# Recognizing a Strand-Rich Surface: A Nanobody Against a DUF971 Protein

A surface built from β-strands poses a twofold chemical problem. Its exposed backbone groups need hydrogen-bond partners at the right distance and angle, while the side chains between them need a complementary shape to cover them. This case concerned such a site, with its adjoining loops, on a DUF971 domain-containing protein from an Acidobacteriota bacterium. The binder was a nanobody of 121 residues.

Target sequence: MTESYDRQAPETLALTGDNHVLQINWDDAHVSRHRLDALRAECPCAHCQGHSPEQSLNLTPAQFAGIQLTDMAVVGRYAYNLVFSDGHNTGIYTLKILYELPNSA

Starting nanobody: QVQLQESGGGLVQAGGSLRLSCAASGRTFSISSMGWFRQAPGKEREFVAAIGSRGGYTNYADSVKGRFTISRDNAKNTVYLQMNSLKPEDTAVYYCAALARDYDGTYKHYWGQGTQVTVSS

The predicted pose of the binder on its target:
């Protein structure tokens, strides 16, 4: 695959692991398993990634223990907005990010 | 399964307004996201707008921000797209889309048949 935006939406997404894990079944039989605390710590939004290398937030999954996914909305052909129980709703997780991120569960 | 029915498309002059509606029906646990995509002839389908299940989480393509407003009536499982200040480049087939959760906790994507919007100069 040569382009990140050519990936189709996943076949299914589900909350597993007692609603602590987002499981994604992709069209190529790949399976992603992402703990919600890890996803929250990896949030790609500008705020969570810091405004500069010297202002990094250094977020870790431990800071988000027990976090829940309260909503999920489609953004573009290639992303989801994940809404977390701490009210954080600014992260746009592309299909590329979700596919390439190493499993955490 | 979920079926999506669009309505409200048509011909309108540039600068005008149009309101699209899309009703979801069928058996599902919940509908978490609804939205609109569009496709002009010879172009790829592009995102227009989406709204989450609570109605407060909205996302818009840059090309429509300030002109289009998405809203949702959860009692009717219906999403609306209010399109103001229409331009000829808004001409496209508009598709309703939904992300719905089944009773086993699985989310799936659904698409409508599309409705034509034509903006004349």

All structures and binding outcomes here were computed, and none was tested by experiment. Residues are numbered sequentially along each chain, with no antibody numbering scheme. Each candidate was made from, and compared with, the baseline, meaning the best design up to that point.

In the starting model, the nanobody's CDR1, CDR2 and framework lay along the target stretch from D71 to R77. Its CDR3 reached target T12, L13, M72 and Y80.

## 1. S33V

The CDR1 mutation S33V ranked worse. In the baseline, S33 had rested against target A73 and hydrogen-bonded to the backbone of target V74. Valine has no hydroxyl and adds a branch, so it probably gave up a polar anchor in a confined space. The candidate could not be placed reliably on the target, and serine was kept.

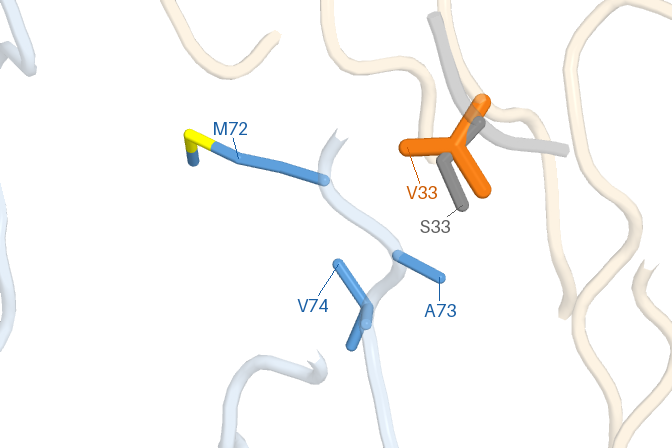
S33V beside target M72, A73 and V74, with the old side chain in gray, the new one in orange and target residues in blue. These views use one predicted model apiece and draw its polar contacts as dashes; the text goes by what most predictions agree on, which may be fewer bonds.

## 2. Y107T

With Y107T in CDR3, computed binding went down. Y107 had paired its backbone with that of target L13 and lain against L13 and M72. Threonine could in principle make the same backbone bond, which suggested that the missing ring was the problem. No dependable pose emerged, and the baseline stood.

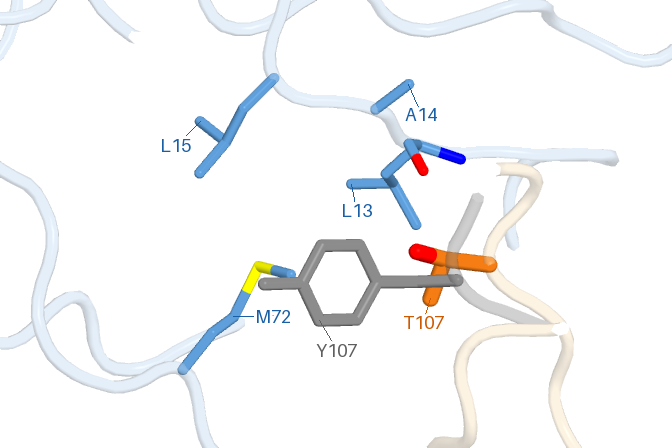
Y107T laid onto the earlier design's pose, with target L13, A14, L15 and M72.

## 3. Y57D and T106V

The candidate combining Y57D in CDR2 with T106V in CDR3 ranked far better. Y57 had touched target V83 and N89, whereas D57 made no lasting contact. V106 sat against target T12 as threonine had, with a methyl in place of the hydroxyl.

Elsewhere, binder N59 gained a hydrogen bond to the backbone of target G76, S33 met target V74, and F47 met target R77. Binder F37 left V74, and S53 lost its backbone bond to target D71. Removing the tyrosine may have let the nanobody settle differently, but neither mutation was tried alone. Both entered the baseline.

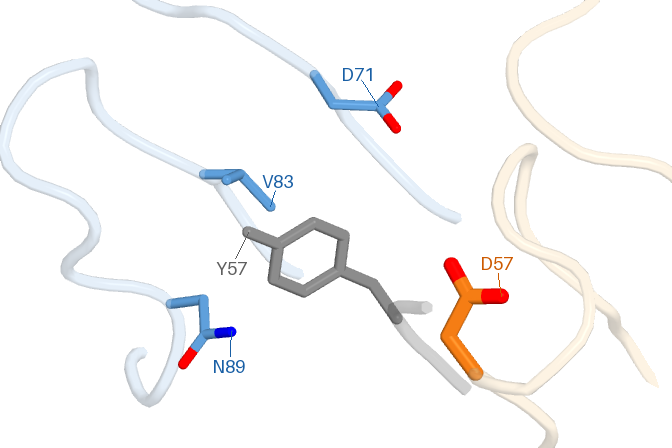
Y57D with target D71, V83 and N89.

## 4. L99I and H109Y

Two CDR3 mutations, L99I and H109Y, made binding far less likely, by the model. L99 had fitted against target M72, V74 and Y80, while H109 had touched target A9 and Y80 and hydrogen-bonded to the latter. Isoleucine moves the branch toward the backbone, and tyrosine puts its polar group farther out than histidine does. Either could have disturbed the fit around Y80. The pose became uncertain, and the pair was dropped.

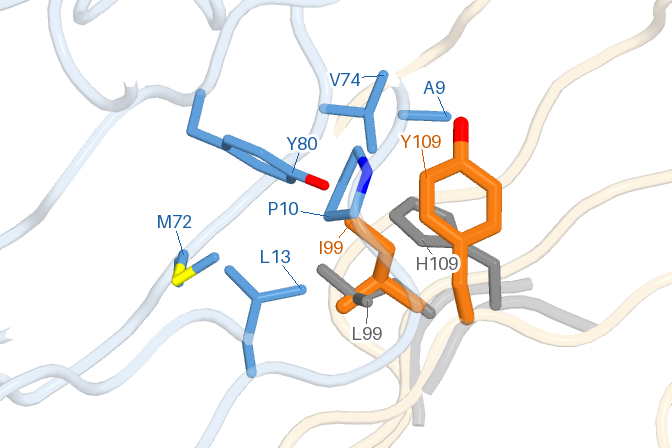
L99I and H109Y among target A9, M72, V74 and Y80.

## 5. H109F

H109F on its own ranked far worse and left no convincing bound arrangement. Phenylalanine preserves a flat aromatic ring but lacks the nitrogens with which histidine could hydrogen-bond to target Y80. The position therefore seemed to need more than a ring, and histidine stayed.

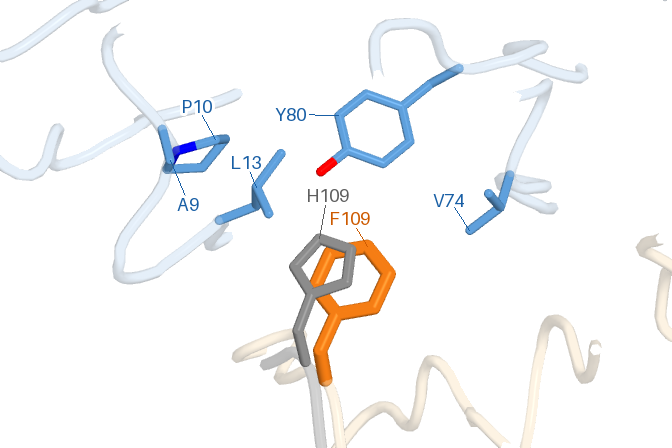
H109F near target A9, P10 and Y80.

## 6. S32Y

The CDR1 mutation S32Y was expected to give a far weaker binder. S32 had only grazed target D71 and M72, so there was little direct contact to lose. A bulky ring may have crowded the interface or reshaped the loop, but without a trustworthy pose the cause remained open. The baseline was unchanged.

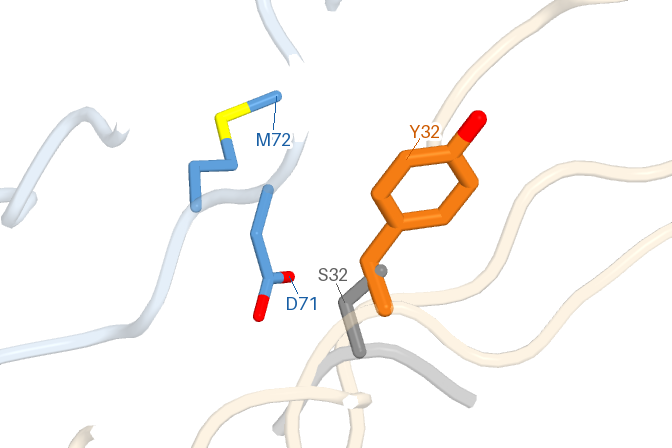
S32Y next to target D71 and M72.

## 7. N59Y and L99W

Computed binding fell sharply when N59Y in CDR2 was paired with L99W. The amide-bearing N59 had hydrogen-bonded to the backbone of target V74 and G76 while resting on V75, an arrangement that tyrosine would struggle to copy. Tryptophan also demanded much more room than leucine among target M72, V74 and Y80. The model found no secure placement, the cost could not be divided between the mutations, and both were discarded.

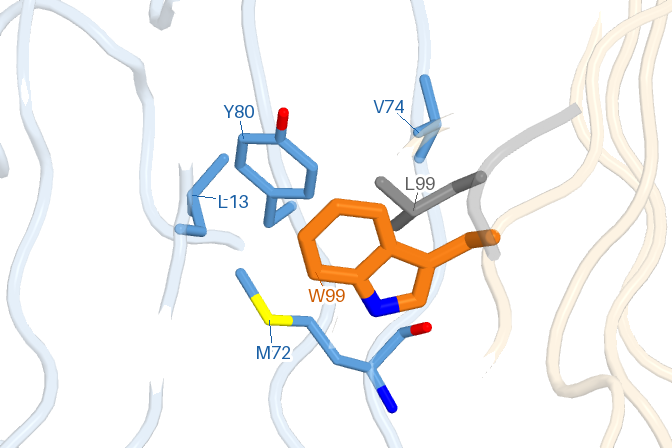
L99W with target L13, M72, V74 and Y80.

## 8. L99F and Y107T

L99F together with Y107T ranked far worse. The pair enlarged one side chain beside target M72 and shrank another, removing the tyrosine that by now covered target L15 as well as L13 and M72. No reliable complex resulted. Y107T had already been unfavorable alone in the starting design, so little could be concluded about phenylalanine. Neither was retained.

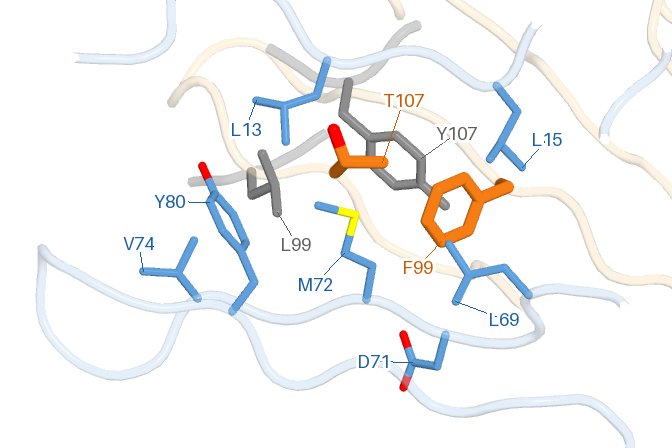
L99F and Y107T with target L13, L15, M72, V74 and Y80.

## 9. K108R

By the model, K108R in CDR3 was less likely to bind. Lysine had lain against target T12, which arginine scarcely reached. Binder G105 also lost its backbone pairing with target L15, and Y107 slipped off that leucine. The charge was conserved, so the broader guanidinium group may have unsettled the loop through its shape. Lysine remained.

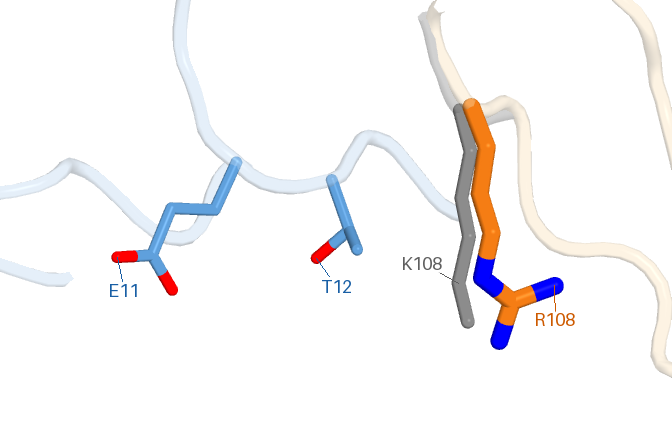
K108R beside target E11 and T12.

## 10. Y107W

Y107W raised computed binding. Tryptophan kept the backbone pairing with target L13 and the contacts with L13, L15 and M72, and it extended to target A14. Its larger ring system plausibly covered this nonpolar patch more fully.

Binder R54 gained a hydrogen bond to target N81, while the salt bridge from binder E44 to target R77 and the backbone bond from G105 to target L15 disappeared. Despite those losses, W107 joined the baseline.

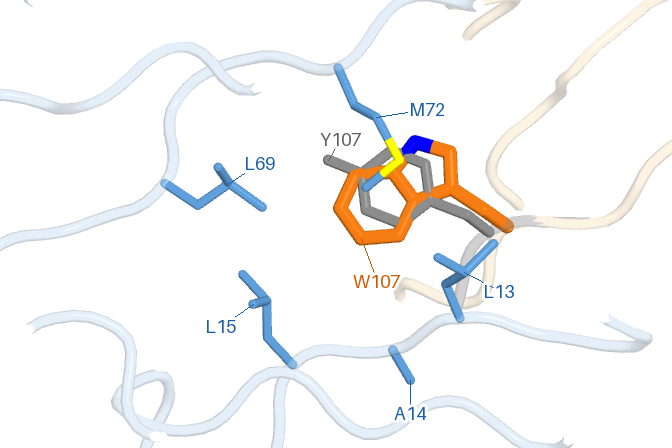
Y107W against target L13, A14, L15 and M72.

## 11. S32P and G52F

The combination of S32P with G52F in CDR2 ranked far worse. Proline lost serine's marginal contact with the target. Phenylalanine spread over target D71, A73, N81 and V83, where glycine had merely brushed A73. New contacts also appeared at binder F47 and L99, but S33 lost its hydrogen bond and packing with target V74, and F47 left target R77.

The added ring may have propped the surfaces apart, or proline may have distorted CDR1 just before S33. Both mutations were set aside.

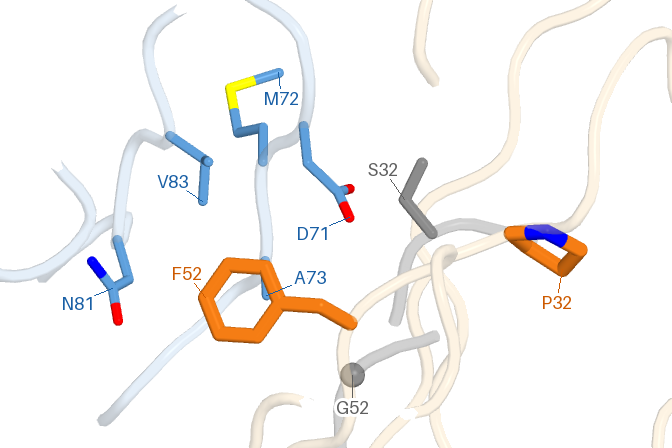
G52F and S32P with target D71, A73, N81 and V83.

## 12. H109F

Tried on the baseline containing W107, H109F ranked worse. This time a pose was obtained, with phenylalanine against target V74 and Y80 but without the hydrogen bond to Y80 or the contact with target A9. Binder L99 also lost Y80, and W107 lost target A14. A salt bridge from binder E44 to target R7 and packing of binder A50 on V74 did not compensate. Histidine's polar ring again appeared to matter, and it was kept.

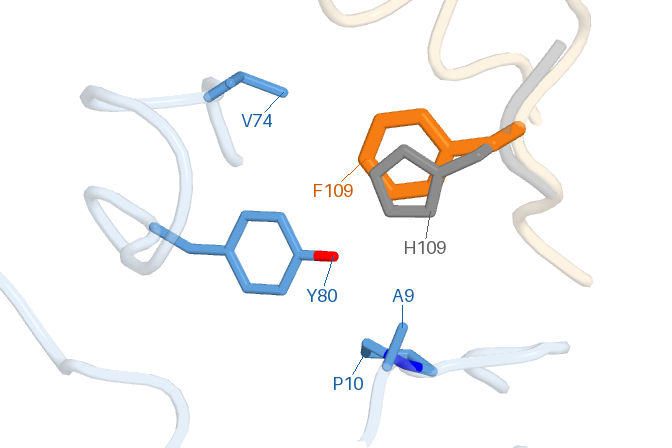
H109F with target A9, V74 and Y80.

## 13. S53K and N59R

Introducing S53K and N59R into CDR2 produced a far weaker predicted binder. K53 touched target D71 but lost serine's hydrogen bond and formed no salt bridge. R59 stayed on target V75 without asparagine's bonds to the backbone of V74 and G76. Binder S33, F47 and R54 also lost contacts, and binder D57 came close to the like-charged target D71.

The long cationic side chains probably overshot partners that short polar ones had reached well, although their separate effects were unknown. The baseline held.

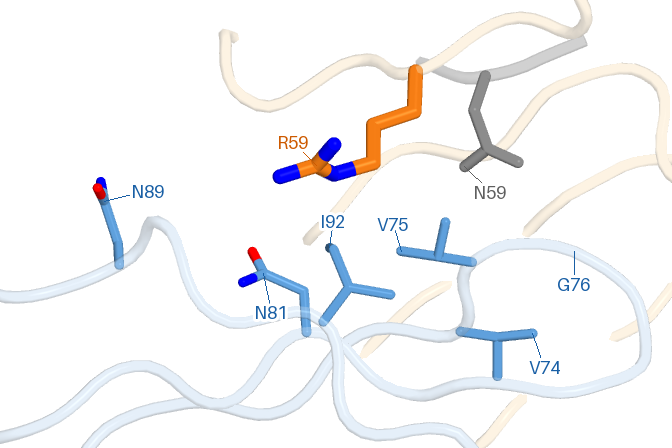
N59R near target V74, V75, G76 and N81.

## 14. S33V and L99I

S33V with L99I sent computed binding steeply down, and no pose could be trusted. Both mutations put β-branched side chains beside target V74, where S33 had bonded to the backbone and L99 had covered the side chain. The result agreed with that for S33V alone but did not isolate isoleucine. Neither mutation was carried forward.

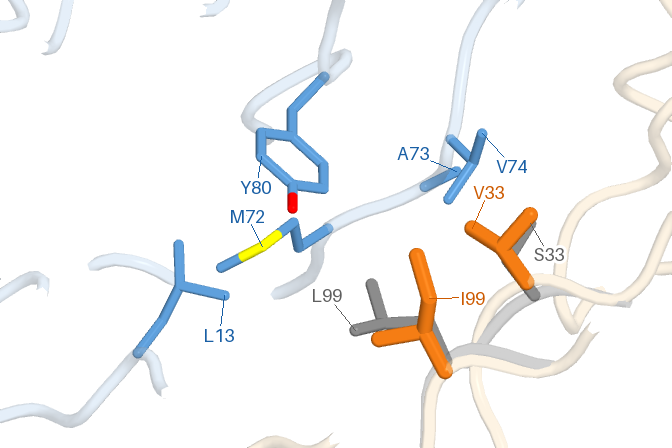
S33V and L99I laid onto the earlier design's pose, with target M72, A73, V74 and Y80.

## 15. G105N

The CDR3 mutation G105N ranked better. Glycine had only skimmed target L13, A14 and L15, whereas asparagine packed against L15 and restored the backbone pairing with it. Binder S32 gained a hydrogen bond to target D71, R101 gained one to the backbone of target T70, and V106 reached target A14. In exchange, W107 left A14 and R54 lost its bond to target N81.

A side chain able to rest on L15 may have steadied the loop along the target strand. N105 became part of the baseline.

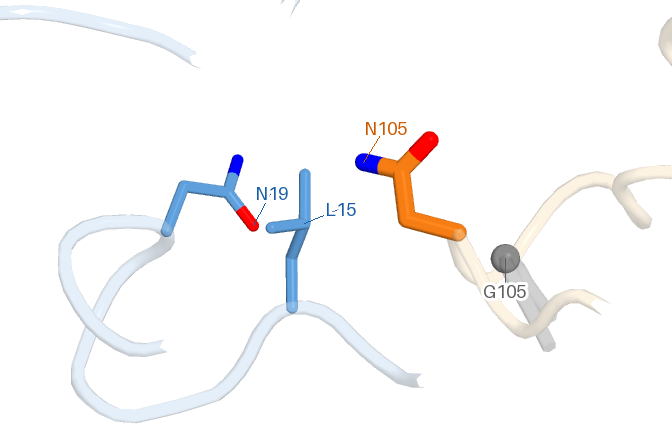
G105N beside target L15 and N19.

## 16. G52M

G52M was far less likely to bind, according to the model. Methionine pressed against target A73, which glycine had hardly touched, but binder S53 lost its hydrogen bond to target D71 and S33 lost its packing on target V74. As with phenylalanine here, the new contact came with losses nearby, suggesting that glycine allowed a close approach. It was retained.

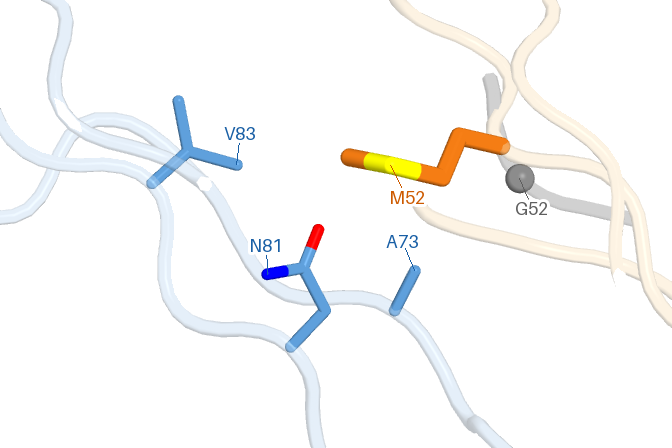
G52M with target A73, N81 and V83.

## 17. R54W and R101Y

R54W in CDR2, combined with R101Y in CDR3, ranked far worse. W54 settled on target V83, which arginine had only grazed. Y101 gave up arginine's hydrogen bond to the backbone of target T70 and made only glancing contact with target L15. Binder W107 gained target L69, but N105 lost its packing on L15 and V106 left target A14.

The disturbance of CDR3 hinted at position 101, without establishing it as the cause. Both arginines stayed.

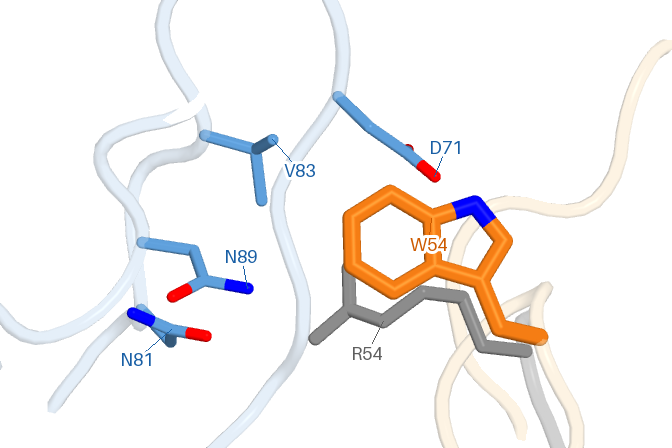
R54W near target D71, N81, V83 and N89.

## 18. W107Y

The reversion W107Y was expected to bind more weakly. Tyrosine kept the backbone pairing with target L13 and the packing on L13 and M72, but no longer covered L15. The hydrogen bonds from binder S32 to target D71 and from R101 to target T70 vanished, while N105 gained one to target N19. The larger ring was thus favored in a second setting, and tryptophan was kept.

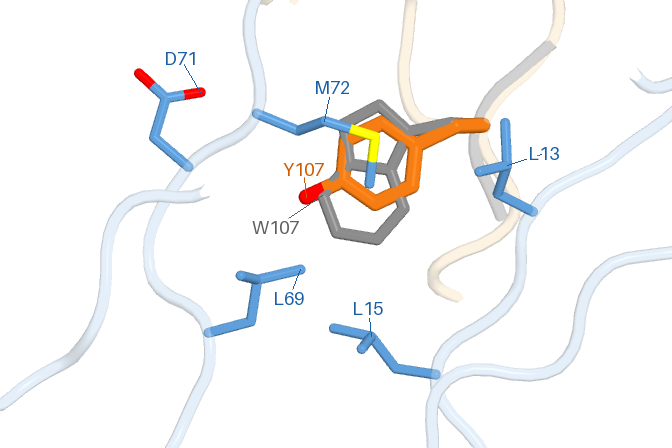
W107Y with target L13, L15 and M72.

## 19. N105S

Computed binding declined with N105S. Serine preserved the backbone pairing with target L15 but not the packing against it. Binder R101 lost its bond to target T70, and V106 lost target A14. Asparagine's advantage therefore seemed to extend beyond the backbone bond to the reach of its side chain, and it remained in place.

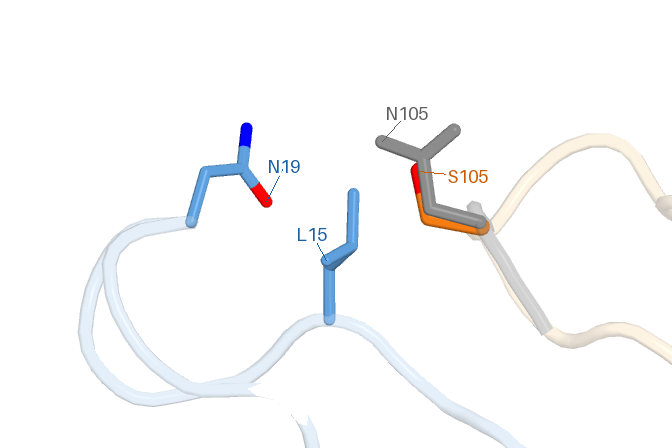
N105S beside target L15 and N19.

## The resulting design

The best design was candidate 15, carrying Y57D, G105N, T106V and Y107W. It ranked far better than the starting nanobody, and its interface was predicted with confidence.

Final nanobody: QVQLQESGGGLVQAGGSLRLSCAASGRTFSISSMGWFRQAPGKEREFVAAIGSRGGDTNYADSVKGRFTISRDNAKNTVYLQMNSLKPEDTAVYYCAALARDYDNVWKHYWGQGTQVTVSS

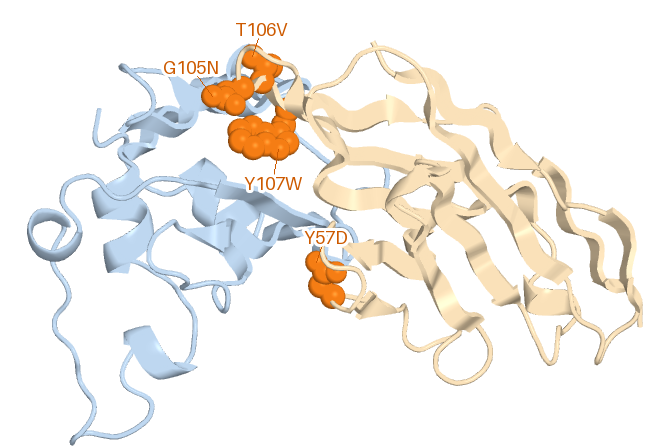
The whole final complex, with the target in pale blue, the binder in pale orange and the side chains that differ from the start as orange spheres.

## What the target asks of a binder

Along target T12 to L15, the predictions favored a CDR3 that paired with the backbone and covered the side chains. Binder position 107 did best with a large aromatic, tryptophan, over target L13, L15 and M72. Asparagine was preferred to glycine or serine at 105, and lysine to arginine at 108. Valine at 106 and aspartate at 57 were supported only as a pair.

Along target T70 to G76, the predictions favored small or polar binder residues: serine at 33 and 53, glycine at 52 and asparagine at 59, with R101 reaching the T70 backbone. Around target Y80, they favored a hydrogen-bonding histidine at 109 beside leucine at 99. The evidence for positions 53, 59, 99 and 101 came only from paired mutations. Framework F37, R45 and F47 completed the interface near target R77.

The changes to avoid, by these predictions, were bulk at binder positions 32 and 52, a smaller side chain at 107, and loss of the hydrogen-bonding groups at 33 and 109. Added packing did not pay when it came at the expense of close polar contacts with the target's strands.